Designing a minibinder against uridine kinase

The target is uridine kinase from Actinomycetes, an enzyme that phosphorylates uridine; the sequence used here may be just one domain of it. The binding site is made largely of strands and loops, with exposed nonpolar side chains bordered by charged ones.

Target sequence: MVHVDDFYRDMPHERRWALSPEEGLQQYFDWQRLRREALEPLKSGQPAHYRPYSWLPTGGLAPRSIALAARPVIIVEGVYAARPEVKDLIDLAVLVETPRAERFRRLTARGHGNQHWWSRWDAAETLYFTRVRPTDTFDLVVPGH

Starting binder, 63 residues: SNKADITLPNGSELTLEFDWDDDGEPSALTVTDEDGNVVLDVAGSFVEALEALQDVLEEVLSR

Here is the predicted structure of the unmutated complex.
């Protein structure tokens, strides 16, 4: 299984916190690395090799790579997993609706956010689901709690 | 409703049903085929449910 969180963009926290919602939508996740290092190899039946984002308080990529074997079915899970920039590599897009505040609370507790920045993080998700991938464009929607 | 129906490339139809914990996180997944047979019934974290789903989808596609 591919986790979109492993492709969080390696950048200084202060730079990340200064991004606009539009910039955050494009830059919070390294979708170029997700595409090149995971989705393209797996789609072609080849193993994926990549350094996951570490999620340590200092951030950065882990020093060791993950190796992921190709399989007939690969689930890609994460908030921006169905973005247009990788849509050609996705066969089925499913939205599982979950509480947004919990994701930001987890990031803040791990040293990856602050109260001032979370509004821009939430605005980026809103742009995604209203402008880039409206909920009615998903193949399936599983309603949340 | 917490159910969604999918149709796989081989024409198999499945119903996915997620259960939720008190924090609003998925805590179980049930997968039922078009004949009403339960082909997956797993309790656990969302990631554990998705890993089990991945395996079941591979098996159903191979039919």
């Amino acid at each position: 299984m591919v986790h979109v969180d492993d492709f969080y963009r390696d950048m200084p926290h202060e730079r990340r916190w200064a991004l606009s919602p539009e910039e955050g939508l494009q830059q919070y996740f390294d979708w170029q690395r997700l595409r090149r290092e995971a989705l393209e190899p797996l789609k072609s039946g080849q193993p994926a090799h990549y350094r996951p984002y570490s999620w340590l308080p200092t951030g950065g990529l882990a020093p060791r790579s993950i190796a992921l074997a190709a399989r007939p079915v690969i689930i890609v899970e994460g908030v921006y997993a169905a973005r247009p920039e990788v849509k050609d590599l996705i066969d089925l897009a499913v939205l599982v609706e979950t509480p947004r505040a919990e994701r930001f609370r987890r990031l803040t507790a791990r040293g990856h956010g602050n109260q001032h920045w979370w509004s821009r993080w939430d605005a980026a998700e809103t742009l995604y689901f209203t402008r880039v991938r409206p909920t009615d464009t998903f193949d399936l929607v599983v309603p949340g709690h | 409703s917490n159910k969604a129906d999918i149709t796989l490339p081989n024409g198999s139809e499945l119903t996915l049903e997620f259960d939720w914990d008190d924090d609003g996180e998925p805590s179980a997944l049930t997968v039922t085929d078009e004949d009403g047979n339960v082909v997956l019934d797993v309790a656990g974290s969302f990631v554990e449910a998705l890993e089990a789903l991945q395996d079941v989808l591979e098996e159903v596609l191979s039919r």

Every structure and outcome described here is computed, and none rests on a binding measurement.

The binder's strands lay I6, F18 and W20 against target V96 and the stretch from L140 to G144. Its helix, from F46 to E58, covers target V96, M1, H3, E77 and the loop from R71 to I75. Each variant is made from the running best, initially this design, and its mutations carry forward only if it is predicted to bind more tightly.

L50K puts a lysine in the binder's helix, where leucine rests against target M1, I75 and E77. The variant is predicted to bind far more weakly, and it cannot be placed reliably on the target. Although target E77 offers an opposite charge, burying a lysine beside methionine and isoleucine probably costs more than that attraction repays.

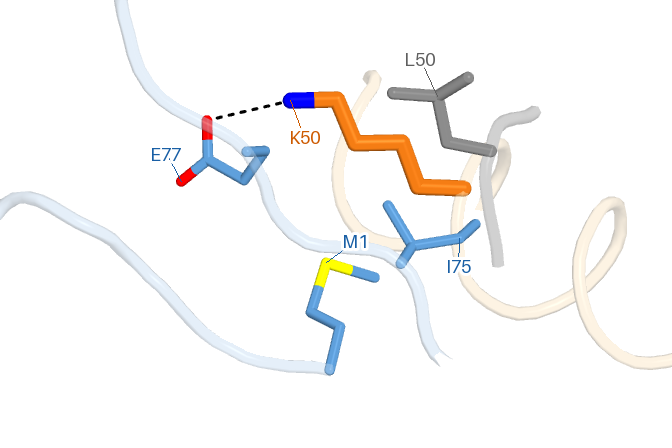
L50K, with the old side chain in gray, the new one in orange, and target M1, I75 and E77 in blue. Throughout, dashed lines are the polar contacts of just the one model drawn; a bond that most other predictions lack is treated as absent in the text.

D23Y+E25Q removes two acids from a binder loop, where D23 grazes target P99 and E25 grazes target E102. Predicted binding is essentially unchanged. The tyrosine only brushes target E102 and R105, and the glutamine finds no lasting partner, so this loop seems to lie at a tolerant rim.

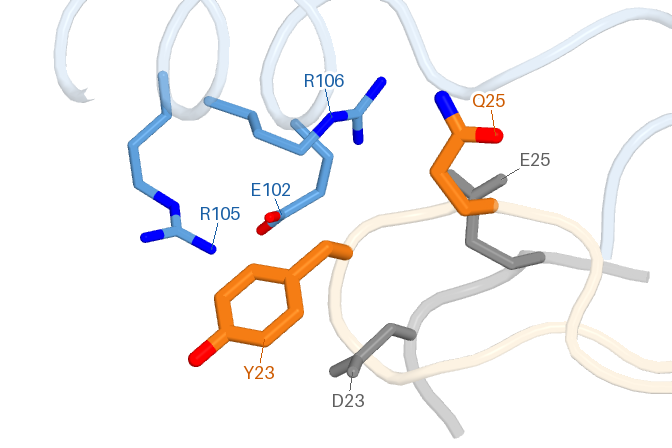
D23Y+E25Q near target E102, R105 and R106.

E58D shortens a helix glutamate that lies along target R71, P72 and V73, forming a salt bridge with R71 and a hydrogen bond to the V73 backbone. This variant is predicted to bind about as well as the running best. Aspartate keeps only the contact and salt bridge with target R71, while the binder shifts and its Q54 picks up a bond to the target V73 backbone. The charge apparently matters more than the reach.

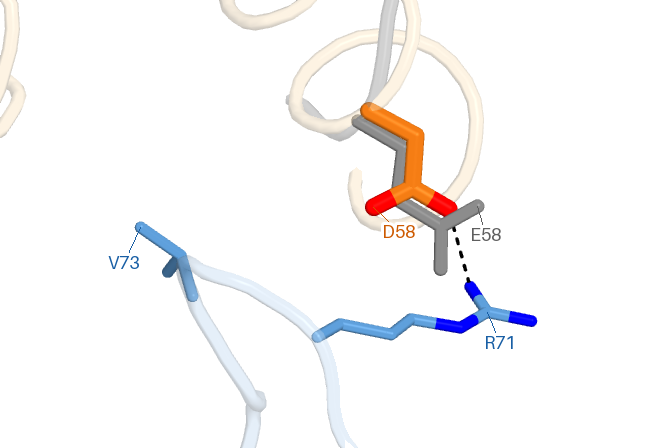
E58D with target R71 and V73, the old binder superimposed on the new pose.

L53I swaps a helix leucine that sits against target I75 for its isomer. The result is weaker predicted binding. Isoleucine hardly reaches target I75, and the hydrogen bond from binder Q54 moves from the backbone of target I75 to that of V73. Branching next to the main chain probably puts the bulk in a less useful place.

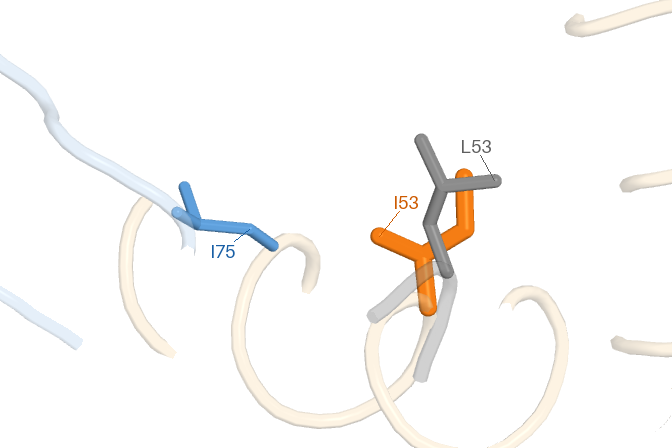
L53I beside target I75.

F46V+L53F+L61F changes three helix residues: F46 leans on target V96, L53 on target I75, and L61 just reaches target V73. Together they give a design predicted to bind more weakly. Binder F61 now settles against target V73, but V46 loses its partner, and neither F53 nor the unchanged L50 sits firmly on target I75. Those losses likely outweigh the gain at the helix end, though the mutations cannot be judged separately.

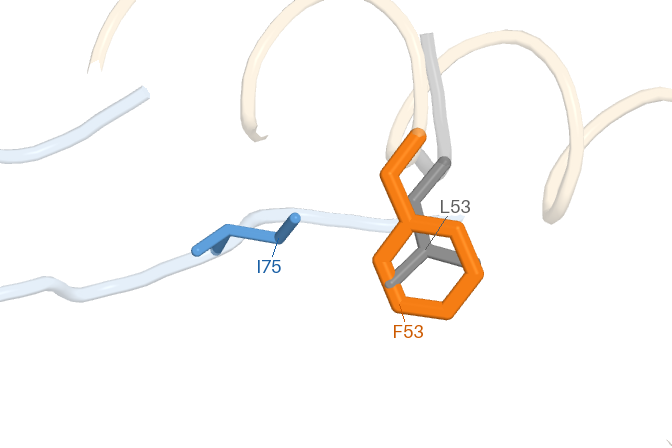
L53F beside target I75.

A4S+F18M+L53I combines the isoleucine swap over target I75 with two strand mutations, where A4 skims target L140, V141 and V142 and F18 covers target V142. Binding is again predicted to be weaker. Serine gains contact with target L140, methionine has little hold on target V142, and the hydrogen bond from binder Q54 shifts as before. L53I alone could account for the result, leaving the effect of the other two uncertain.

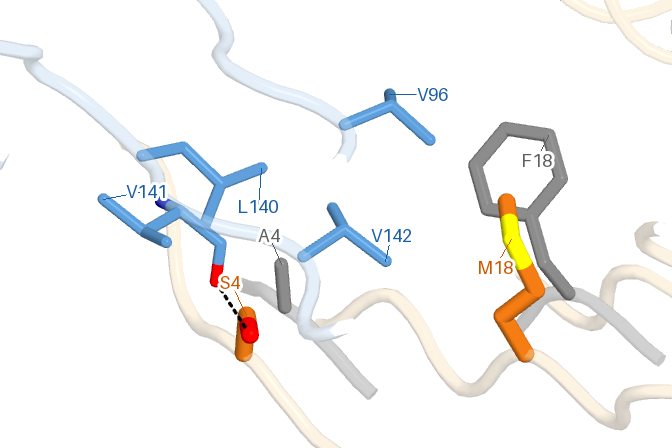
A4S+F18M with target V96, L140, V141 and V142.

E58Y puts an aromatic ring in place of the glutamate that pairs with target R71 and lies along P72 and V73. The variant is predicted to bind more weakly. Tyrosine retains only target P72, giving up both the salt bridge and the backbone hydrogen bond. Since aspartate is tolerated, the missing negative charge is the likely cause.

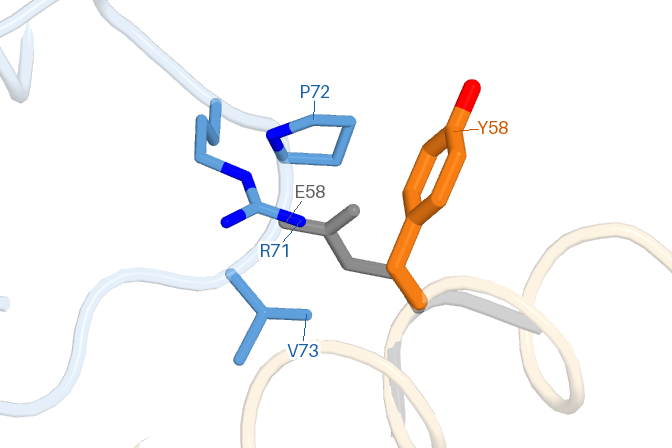
E58Y with target R71, P72 and V73.

L50E brings an acid to the leucine's place among target M1, I75 and E77. Predicted binding is much weaker, with no dependable arrangement of the complex. Repulsion from target E77 may contribute, but poor results with both charges suggest that the main need is a nonpolar side chain.

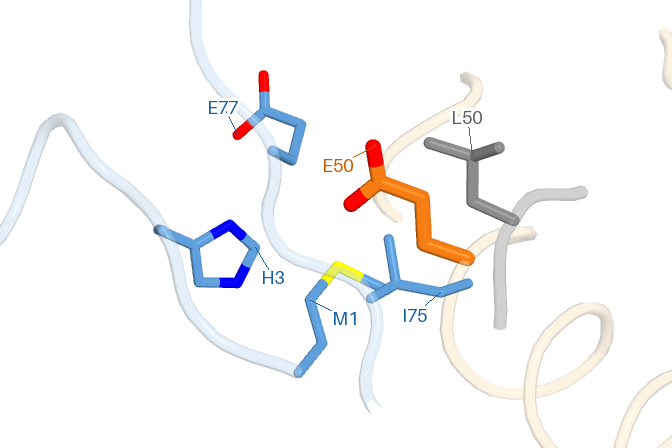
L50E with target M1, H3, I75 and E77.

N2M alters a residue near the binder's amino terminus that lightly touches target V142. It makes no appreciable difference to predicted binding. Methionine merely skims target V142 and P143, presumably burying too little surface to matter.

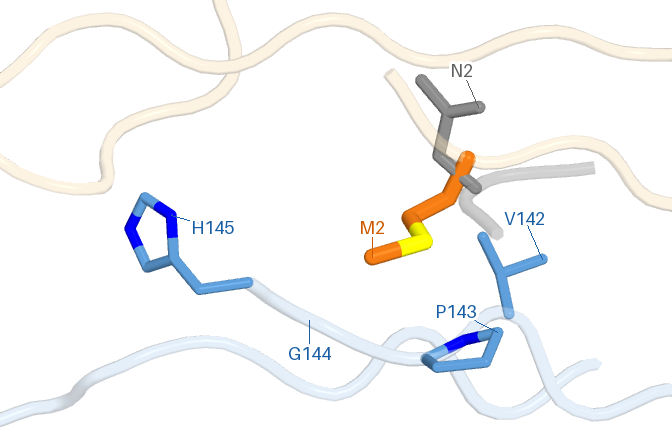
N2M alongside target V142 to H145.

W20Y+F46I+Q54A shrinks three binder side chains: W20 meets target V96, P143 and G144, F46 meets target V96, and Q54 lies along target R71, V73, I74 and I75, bonding to the I75 backbone. The combination is predicted to bind more weakly. Tyrosine keeps only target P143, isoleucine scarcely reaches target V96, and alanine touches target I75 without the hydrogen bond. Any of these losses could contribute.

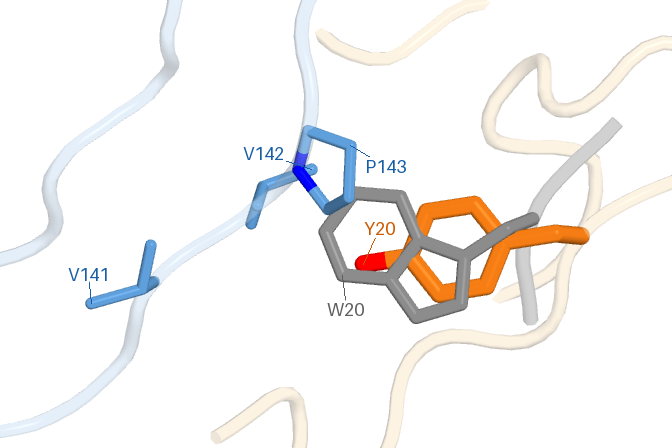
W20Y with target V141, V142 and P143, the old binder superimposed on the new pose.

I6V trims one carbon from a strand residue resting on target L140. Predicted binding stays about level. Valine makes only glancing contact with target L92 and L140, which suggests that a snug fit is not essential here.

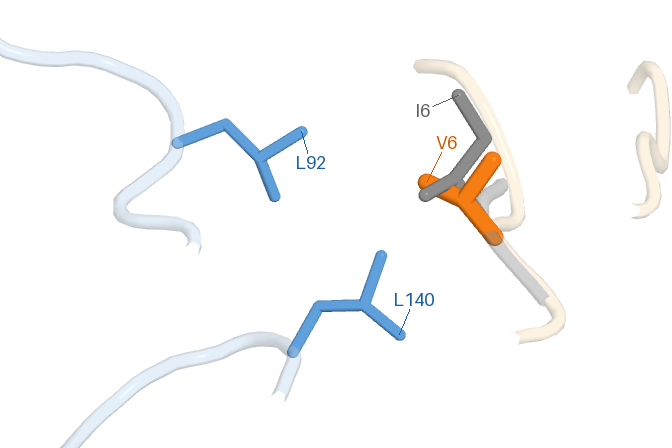
I6V with target L92 and L140.

W20F replaces the strand tryptophan over target V96, P143 and G144 with a smaller ring. This variant is predicted to bind more tightly and becomes the running best. Phenylalanine keeps those partners and adds target V142. A compact, wholly nonpolar ring probably fits better between the target's valines.

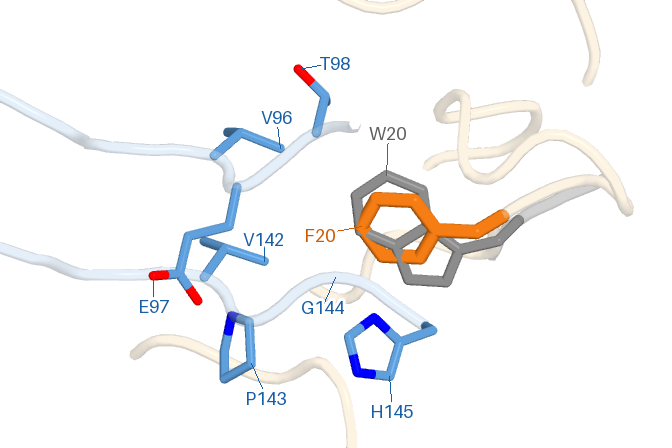
W20F with target V96 to T98 and V142 to H145.

With F20 in place, V47W+L50F+L53K changes the helix where V47 meets target M1 and H3, L50 meets target M1, I75 and E77, and L53 meets target I75. The design is predicted to bind far more weakly, and no trustworthy pose emerges. Crowding by the larger rings and a charge over target I75 are both plausible causes.

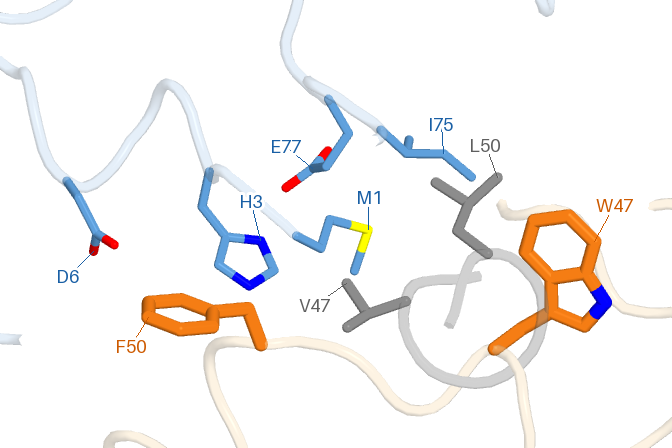
V47W+L50F near target M1, H3, I75 and E77, the variant superimposed on the earlier design's pose.

N2S+I6E replaces an asparagine that skirts target V142 to H145 and the isoleucine on target L140. Much weaker binding is predicted. Serine gains a hydrogen bond to the backbone of target P143, binder F20 loses touch with that proline, and the glutamate lies against target L92 and L140. I suspect the cost of holding a charge between leucines, although neither mutation is tested alone.

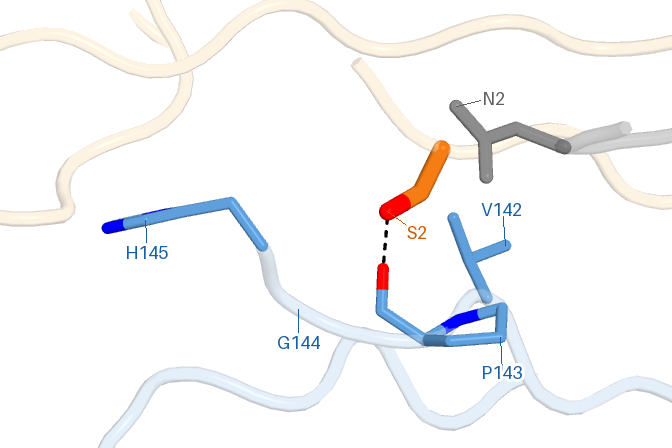
N2S alongside target V142 to H145.

F20Y+G24V+L50K alters the ring over target V96 and V142 to G144, a loop glycine grazing target T98 and P99, and the leucine on target M1, I75 and E77. The variant is predicted to bind far more weakly. Tyrosine bonds to the backbone of target P143 and meets H145, valine reaches target E102, and lysine forms a salt bridge with target E77. These polar links look attractive, but they probably cannot replace the nonpolar packing lost at binder positions 20 and 50.

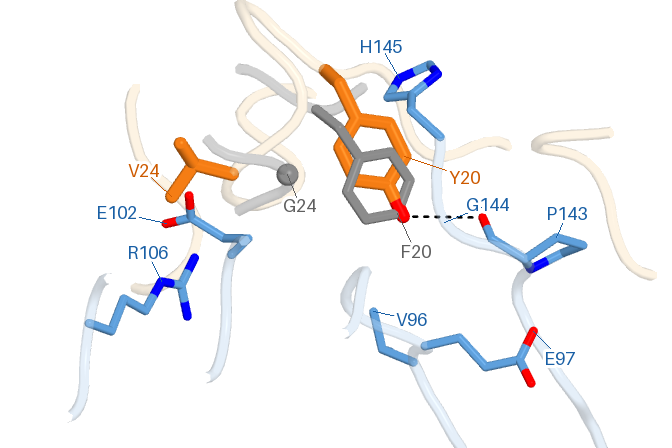
F20Y+G24V with target residues including V96, E102, P143 and H145.

A4V+E13V puts valine at two strand positions: A4, which in the running best rests on target L140, and E13, which has no lasting target contact. The pair is predicted to bind more tightly, and both mutations carry forward. Binder V4 spans target L140 and V142, and Q54 gains target M1 and I74, although F20 loses target P143. Fuller nonpolar coverage by binder V4 is the simplest reading, but V13, still off the interface, might help by favoring a strand conformation.

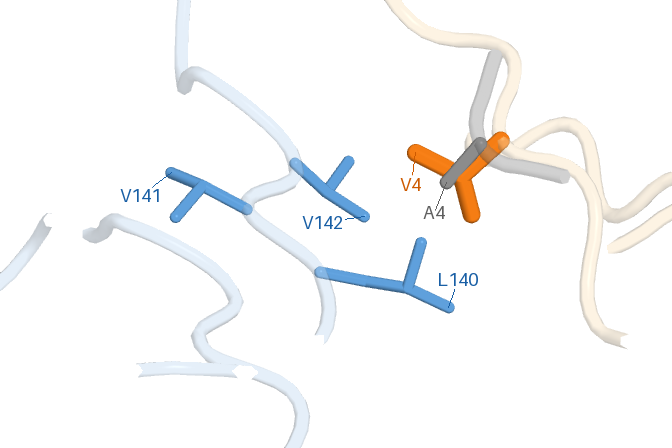
A4V with target L140, V141 and V142.

N2I+D5F makes two peripheral binder residues hydrophobic; N2 only brushes target V142, and D5 target L140. Predicted binding becomes far weaker. Neither new side chain makes more than a light contact, while binder F18 and F20 both lose target V96, and F20 also loses target G144. Binder E58 regains its bond to the target V73 backbone, but unseating the aromatic pair seems to matter more.

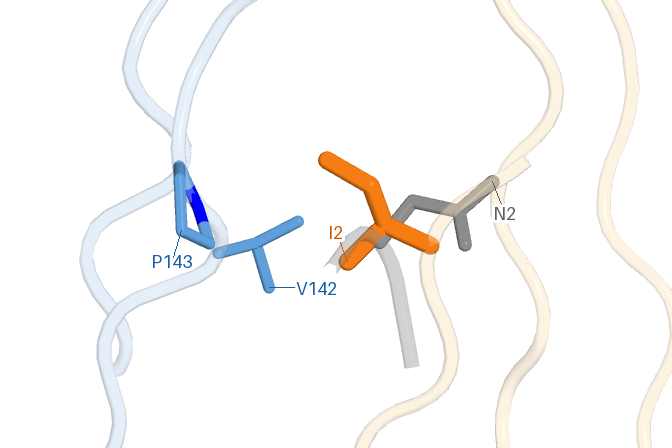
N2I with target V142 and P143.

K3P+A49Q+E51D changes loop K3 and helix A49, neither in steady contact with the target, and helix E51, which leans on target M1. This design is predicted to bind more tightly and takes over as the running best. Proline and glutamine stay off the target, aspartate only grazes target M1, and binder N2 now settles on target V142. The contacts do not really explain the gain, though proline may stiffen the amino terminus.

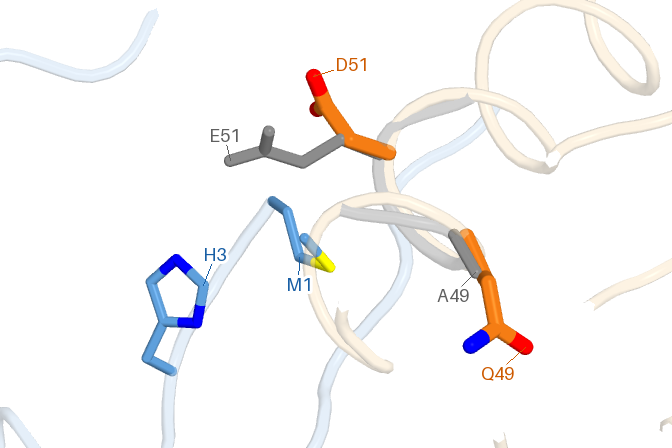
A49Q+E51D with target M1 and H3.

V47A+L50E+E58Y replaces the valine on target H3, the leucine on target M1, I75 and E77, and the glutamate paired with target R71. The variant is predicted to bind much more weakly and finds no reliable seat on the target. L50E and E58Y were each unfavorable alone, so they probably explain the result, and little can be said about V47A.

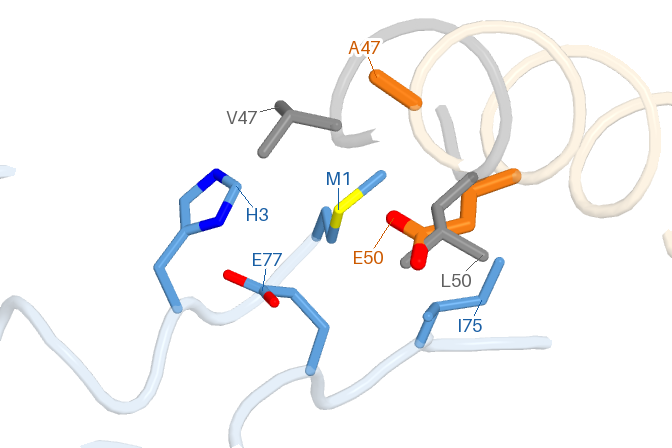
V47A+L50E with target M1, H3, I75 and E77.

The best design overall carries K3P+A4V+E13V+W20F+A49Q+E51D. It is predicted to bind far more tightly than the starting binder, and its interface is modelled with confidence.

Final sequence: SNPVDITLPNGSVLTLEFDFDDDGEPSALTVTDEDGNVVLDVAGSFVEQLDALQDVLEEVLSR

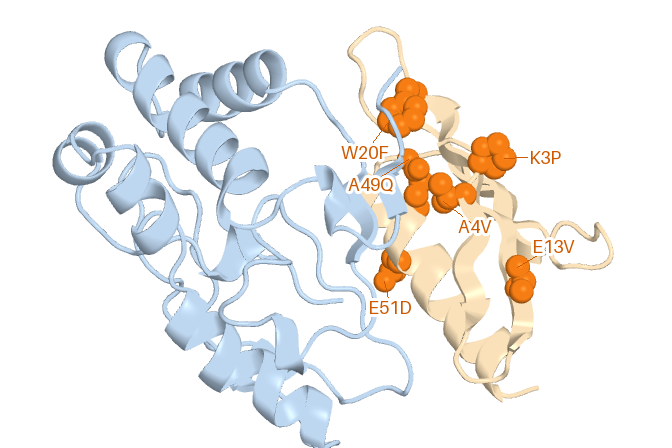
The final complex, with the target in pale blue, the binder in pale orange, and side chains that differ from the start as orange spheres.

On the binder's strands, the predictions favor nonpolar side chains of the appropriate size. F18 and F20 cover target V96 and V142, and phenylalanine does better than tryptophan at position 20. Valine at position 4, introduced together with V13, spans target L140 and V142, while position 6 accepts isoleucine or valine near target L92.

On the helix, they favor leucine at positions 50 and 53 over target I75, and an acid of either length at 58 to pair with target R71. The best design also retains F46 on target V96, V47 on target H3, L57 on target V73, D55 paired with target R71, and Q54 bonded to the target I75 backbone, though none of these is tested alone.

The predictions argue most clearly against a charge at binder position 50, isoleucine at 53 and tyrosine at 58. Combined mutations also cast doubt on an acid at 6, tyrosine at 20, and isoleucine at 2 together with phenylalanine at 5. Above all, they favor keeping close nonpolar packing over trading it for a new hydrogen bond or salt bridge.